Scientist: How does a small helical protein cover a hydrophobic surface while also accommodating the charged groups around it? That is the problem at this site on a bacterial cytokinin riboside 5'-monophosphate phosphoribohydrolase.

The target sequence is: MQRTYRRLIGVMGGSQCSEAQYQMARRVGQLIAERGAVLLCGGMTGVMSAAAQGAKEAGGLTIGIMPGANAHESPPNPYIDIALFTGLREGRNYVNACACDGLIAIGGGYGTLSEIALALRLGKPLVLLDSWQLQIEGQTPDIPTAQTAEEAIEKLWAMLP

The starting minibinder, 82 residues long, is: MKYSVDEVIEFLREEFPDIDDDEDEEAIEVVAKILAKVLNNEELSEEELSSLFKVLKSKEDDMTEFTLKPILNSAIENLEKK

Structure prediction before any mutation:
Amino acid sequence: MQRTYRRLIGVMGGSQCSEAQYQMARRVGQLIAERGAVLLCGGMTGVMSAAAQGAKEAGGLTIGIMPGANAHESPPNPYIDIALFTGLREGRNYVNACACDGLIAIGGGYGTLSEIALALRLGKPLVLLDSWQLQIEGQTPDIPTAQTAEEAIEKLWAMLP
Amino acid sequence: MKYSVDEVIEFLREEFPDIDDDEDEEAIEVVAKILAKVLNNEELSEEELSSLFKVLKSKEDDMTEFTLKPILNSAIENLEKK
Repeated sequence: MQRTYRRLIGVMGGSQCSEAQYQMARRVGQLIAERGAVLLCGGMTGVMSAAAQGAKEAGGLTIGIMPGANAHESPPNPYIDIALFTGLREGRNYVNACACDGLIAIGGGYGTLSEIALALRLGKPLVLLDSWQLQIEGQTPDIPTAQTAEEAIEKLWAMLP
Repeated sequence: MKYSVDEVIEFLREEFPDIDDDEDEEAIEVVAKILAKVLNNEELSEEELSSLFKVLKSKEDDMTEFTLKPILNSAIENLEKK
């Protein structure tokens, strides 16, 4: 049952973010759409909304992997074209990571850290953009980082299957 | 072309041969019903999606991705046909 799929690229980040992070996420979303890929996110506010906005501004499609079981429980931000209501609350982060061909994490707190961990656990291509700096047993893991949206996208695309 | 649920069950077992206990049997049936509808361009209800997420357990990461991709691709295709 193999069908041709468009690439699904996830953007992970906090429901609250700085203006600088907002604009960075918005630019990432724009670049994803310009590459012909579909943006996935958790569908809520902050980085998620910014990335979805950027993708829509570039004419792309957006998918929200929503925490609630319906739009009443978790209304998608205005930039989501397709909402998948999981009812899994924070467990939806696993669904998001499983669905994506690659992910970019932008800023964020512990929710973003858990999504980073899921992406790594699942072996998904991942780039950290203005996000966590991790240490594992005193060593920095080999996770790509980026300083700009353009760099993040270039690094991510080089790792996509 | 139309896919039966039984055909999808057989395909799932071929793709995921480690699925062999009673809990996996129920999950395979729910997943197969969902995938058959998606492959036949039929709509999924909120109730069907809820059933899917109840049975999608993390013990088969590859099966979860395998199931999600057609669902999401079908949603993309349907939106673009508007």

Colleague: The structures and binding effects we discuss are all inferred by computation, not observed in experiments. At the start, the binder's fourth helix supplies most of the interface. Its L68, L72, I76 and L79 lie against nonpolar target side chains, while its D61, E65, K69, E77 and E80 form salt bridges. The third helix adds L49 and F53. Mutations are always in the binder, and each step is compared with the baseline, the best design so far.

Scientist: What happens with V8L+F66Y?

Colleague: Computed binding goes down sharply, and no reliable bound arrangement emerges. Neither V8 in the binder's first helix nor F66 in its fourth has a steady target contact, so contacts don't explain this. The larger side chains might disturb the binder's own packing.

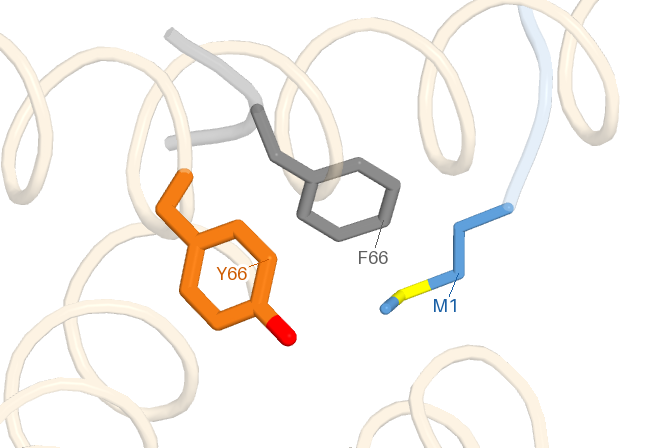
F66Y near target M1, overlaid on the earlier pose, with the old side chain gray, the new one orange and the target blue. These views use one predicted model apiece and draw its polar contacts as dashes; the text follows the consensus of the predictions, so the two can differ.

Scientist: And F11K+I76K?

Colleague: That is expected to be a much weaker binder, with no dependable placement on the target. Binder I76 normally rests against target V38 and I63, where burying a lysine's charge would probably be costly. F11, in the first helix, has no steady target contact, but replacing it could harm the fold.

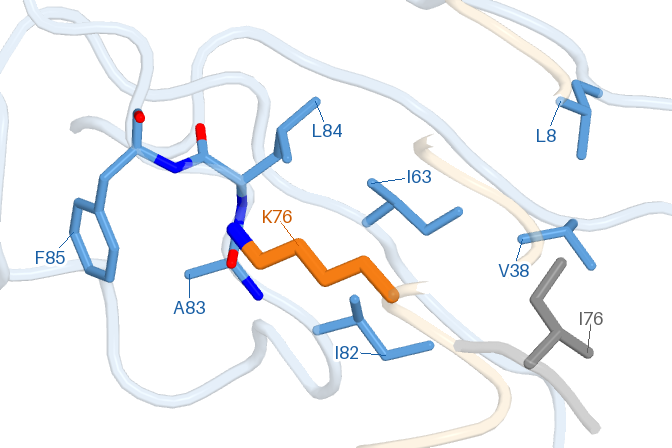
I76K overlaid on the earlier pose, near target V38, I63 and I82.

Scientist: What does F66V do alone?

Colleague: It is predicted to be deleterious. Neither side chain steadily touches the target, so the cause is unclear. Valine is smaller and less inclined to form a helix, which might leave the fourth helix less well supported.

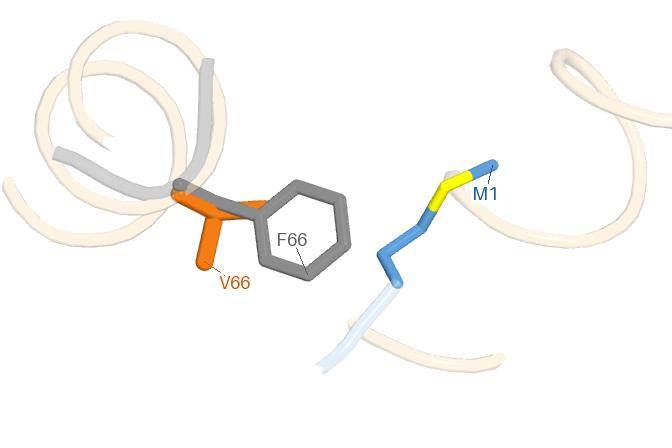
F66V with target M1.

Scientist: How about S50V+L72I?

Colleague: Computed binding goes up, and this becomes the baseline. In the third helix, V50 reaches target A69, where serine had no steady partner. In the fourth, I72 keeps leucine's contact with target L8 but loses I63. Nearby packing shifts too: binder L68 gains target C98, binder L49 and F53 leave target L84, and binder K69 stops packing against target A99. The new nonpolar contact at position 50 is a plausible benefit, but neither mutation is isolated.

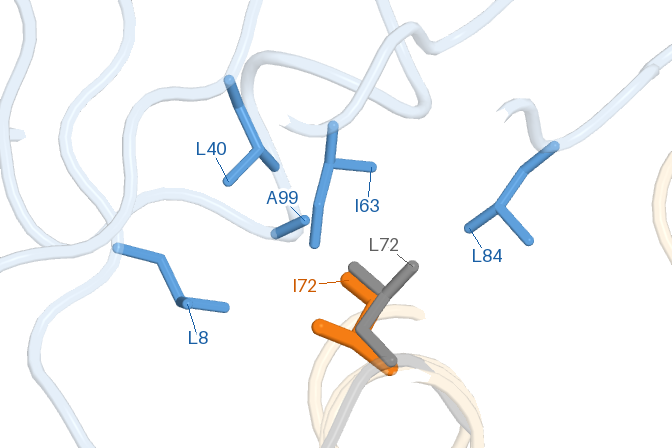
L72I among target L8, L40, I63, L84 and A99.

Scientist: From there, what about K54F+L79D?

Colleague: The pair is expected to hurt. Position 54, in the third helix, only grazes target L88 with either residue. Binder D79 still meets target I82, as leucine did, but a carboxylate is probably a poor partner for that hydrocarbon side chain.

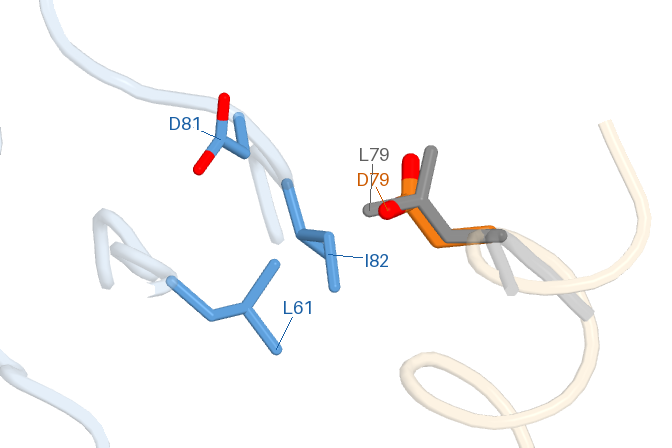
L79D beside target L61, D81 and I82.

Scientist: What comes of F53L+I76M?

Colleague: Computed binding falls steeply, and the bound position becomes uncertain. In the baseline, binder F53 spans target F85, T86, L88 and V95, while binder I76 sits against target L61 and I63. Both replacements are hydrophobic, which suggests that shape matters: leucine lacks the broad ring, and methionine is more flexible than isoleucine. Either could be responsible.

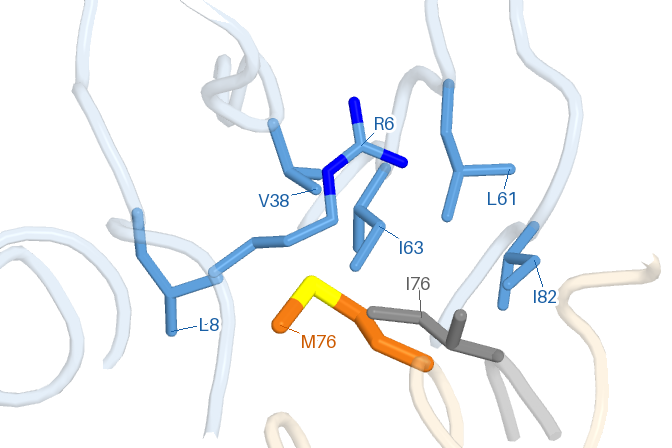
I76M among target V38, L61, I63 and I82.

Scientist: And E65D?

Colleague: It is predicted to be strongly deleterious, leaving no convincing complex. E65, on the binder's fourth helix, forms a salt bridge with target K124. Aspartate keeps the charge but is one methylene shorter and less favorable in a helix, so reach or helix stability may be the issue.

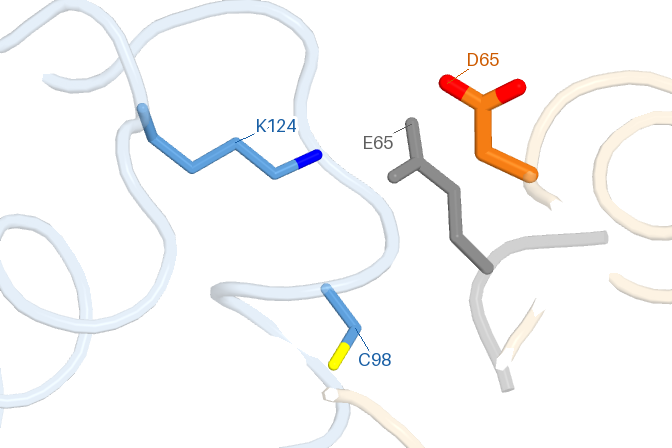
E65D overlaid on the earlier pose, near target C98 and K124.

Scientist: What about A32G+E77D?

Colleague: This step is predicted to be neutral, so the baseline stays. Position 32, in the second helix, has no steady target contact either way. Shortening binder E77 removes its salt bridge with target R3, while binder E46 picks up target F85. That bridge seems dispensable, unless the other changes compensate.

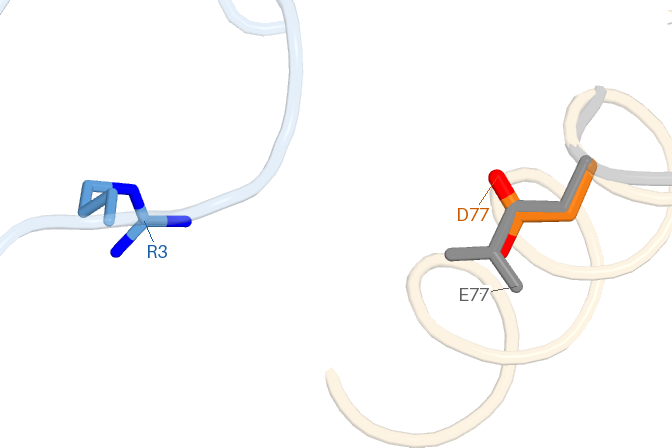
E77D with target R3.

Scientist: How does E46Q+D61V fare?

Colleague: Computed binding goes down. In the third helix, Q46 keeps the contact with target N70, adds A69 and F85, and hydrogen-bonds to the A69 backbone. But V61, in the fourth, loses aspartate's salt bridge with target R121, its hydrogen bond to Y94 and its packing against Y94 and L122. Binder D62 takes over the bond to Y94, yet the losses apparently outweigh the gains.

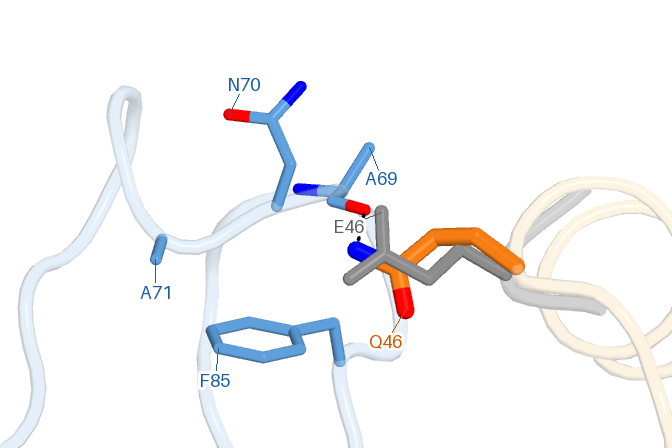
E46Q beside target A69, N70, A71 and F85.

Scientist: What happens with V50S+N73Q?

Colleague: That is expected to be a weaker binder. Restoring serine gives up the contact with target A69. In the fourth helix, Q73 stays against target Y5 and adds a hydrogen bond to the R6 backbone, and binder K69 regains target A99. The result fits a useful role for V50, though glutamine could carry its own cost.

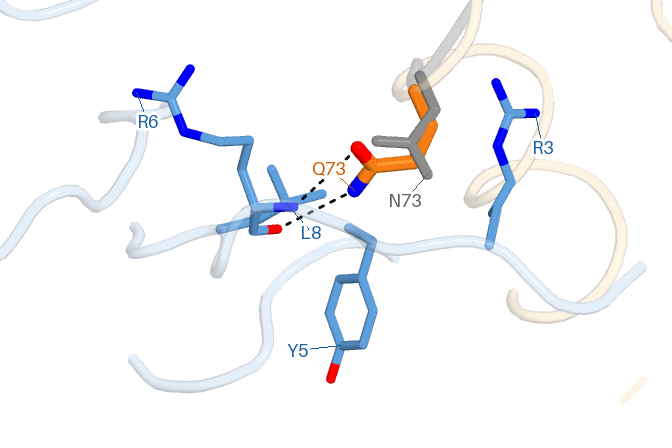
N73Q near target R3, Y5, R6 and L8.

Scientist: And V50I+N73R, at the same positions?

Colleague: It is expected to hurt badly, and the binder cannot be placed with confidence. Binder V50 lies against target A69, and binder N73 against target Y5. Both replacements are larger and might crowd those spots, and arginine also brings positive charge toward target R3 and R6.

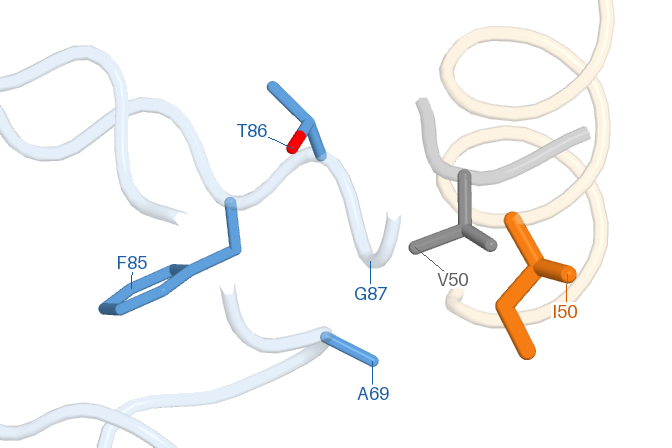
V50I overlaid on the earlier pose, near target A69, F85, T86 and G87.

Scientist: What does L79M do?

Colleague: Computed binding is essentially unchanged, so leucine stays. Methionine keeps the contact with target I82 and also touches D81, but offers that carboxylate no good hydrogen-bond donor, perhaps explaining why the extra contact adds little.

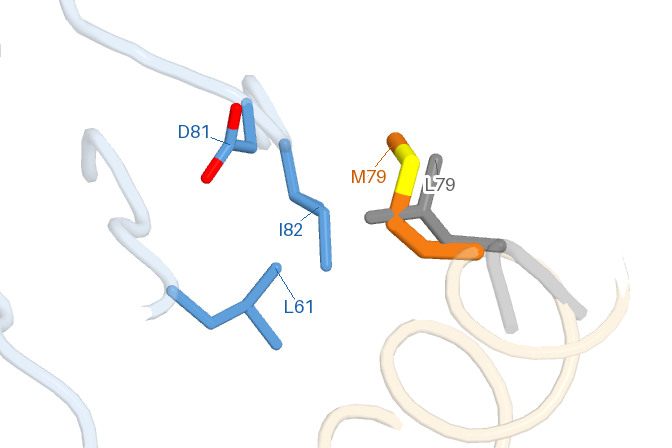
L79M beside target L61, D81 and I82.

Scientist: How about T64V+L79Y?

Colleague: The pair is predicted to be beneficial, and both mutations enter the baseline. In the fourth helix, V64 meets target Y94 and C98 as threonine did, with a methyl replacing the hydroxyl. Y79 keeps target I82, extends across L61 and D81, and hydrogen-bonds to D81. Binder E46 also gains target F85. Tyrosine seems suited to this mixed patch, with a ring for the nonpolar residues and a hydroxyl for the acid, but valine may share the credit.

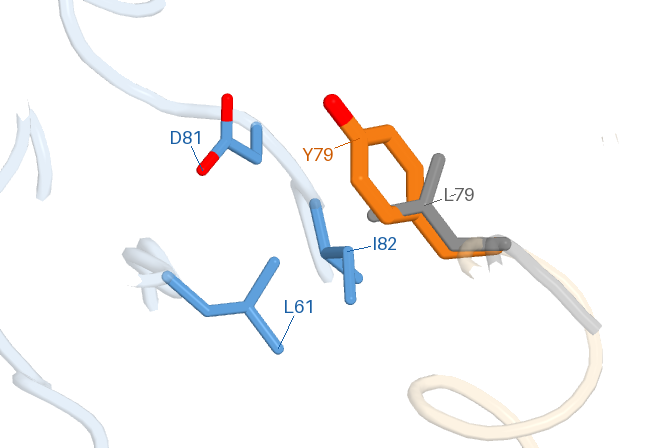
L79Y beside target L61, D81 and I82.

Scientist: What comes of F66V+A75M?

Colleague: Computed binding drops a long way. In the fourth helix, M75 packs against target I82 and L84, which alanine only brushed, while V66 loses a faint contact with target M1. Binder F53 gains target L84, but it and binder E46 both lose target F85. Methionine may be displacing the third helix, although F66V was already unfavorable alone.

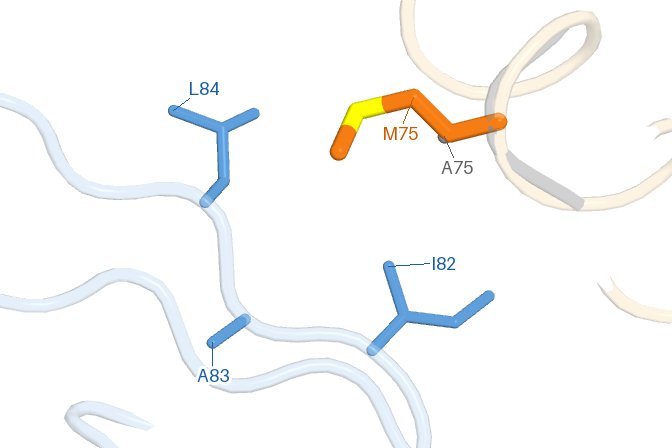
A75M near target I82, A83 and L84.

Scientist: And L39E+E46S?

Colleague: This step is expected to hurt. In the second helix, E39 trades leucine's packing against target M1 for a salt bridge with R3. Binder S46 loses glutamate's contact with target F85. The new charge pair may not repay the lost packing.

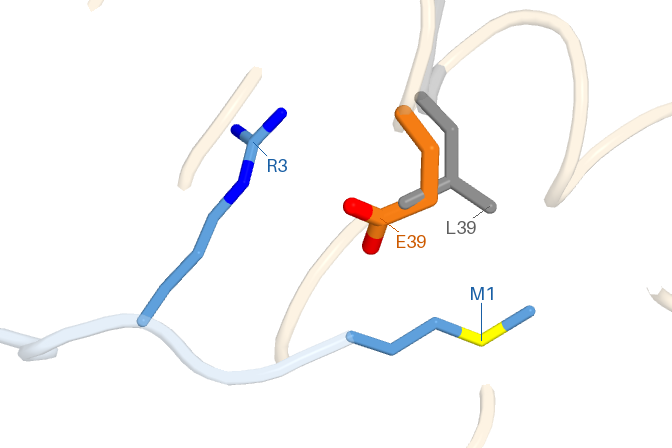
L39E with target M1 and R3.

Scientist: What about I72V+E77Q?

Colleague: It is predicted to be neutral and isn't carried forward. The smaller V72 still reaches target L8, and binder position 77 only skims target R3 before and after. Again, that charge pairing appears to matter little.

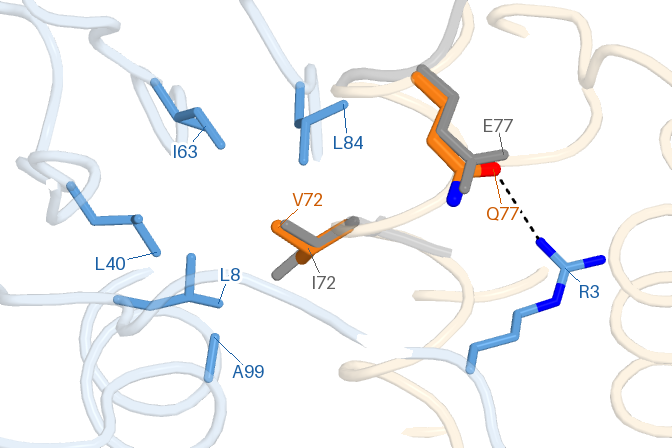
I72V+E77Q with target R3, L8, I63 and neighboring residues.

Scientist: What does K57M do?

Colleague: Computed binding goes up, making this the baseline. In the third helix, lysine hardly reached target L88, whereas methionine settles against both L88 and Y94. Because this mutation comes alone, the gain belongs to it. A long, uncharged side chain probably covers this nonpolar patch without the cost of pulling a charge out of water.

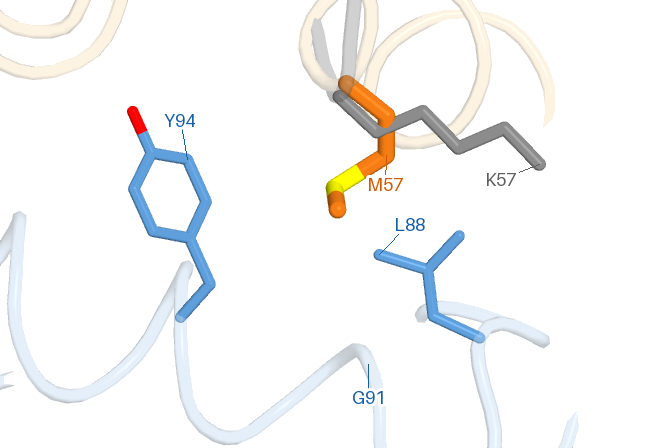
K57M near target L88, G91 and Y94.

Scientist: Which design is best overall?

Colleague: The one carrying S50V+K57M+T64V+L72I+L79Y. It is expected to be a much stronger binder than the start, and its interface is predicted with confidence.

Its sequence is: MKYSVDEVIEFLREEFPDIDDDEDEEAIEVVAKILAKVLNNEELSEEELVSLFKVLMSKEDDMVEFTLKPIINSAIENYEKK

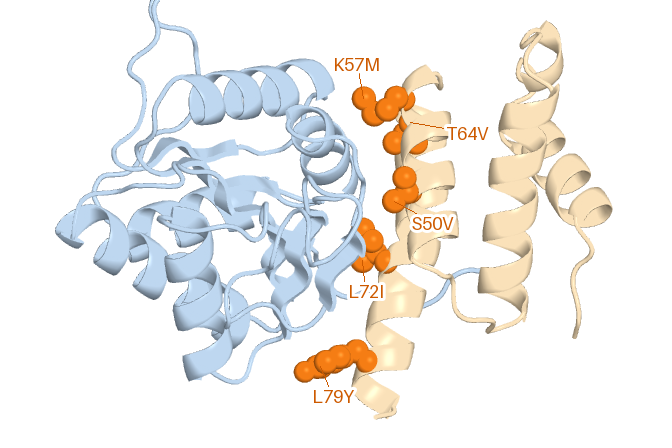
The final complex, with the target pale blue, the binder pale orange and side chains that differ from the start as orange spheres.

Scientist: So what does this target want from a binder?

Colleague: The predictions favor a closely fitted hydrophobic face on the third and fourth helices. On the third, that means a compact V50 for target A69, an aromatic F53 for target F85, L88 and V95, and a flexible, uncharged M57 for target L88 and Y94. On the fourth, aliphatic V64 and L68 cover the target helix around C98, I72 or valine meets target L8, and I76 meets target V38, L61 and I63.

Around that face, they favor matched polar groups: binder D61 for target Y94 and R121, full-length E65 for target K124, and Y79 for target D81. Binder K69 and E80 also pair with target D101 and R6, though their importance is untested.

They disfavor shortening binder E65 or replacing F66 with valine, even though F66 hardly touches the target. With less certainty, because the mutations come in pairs, they also argue against lysine at binder position 76, aspartate at 79, extra bulk at 73 or 75, and giving up the ring at 53 or the acid at 61.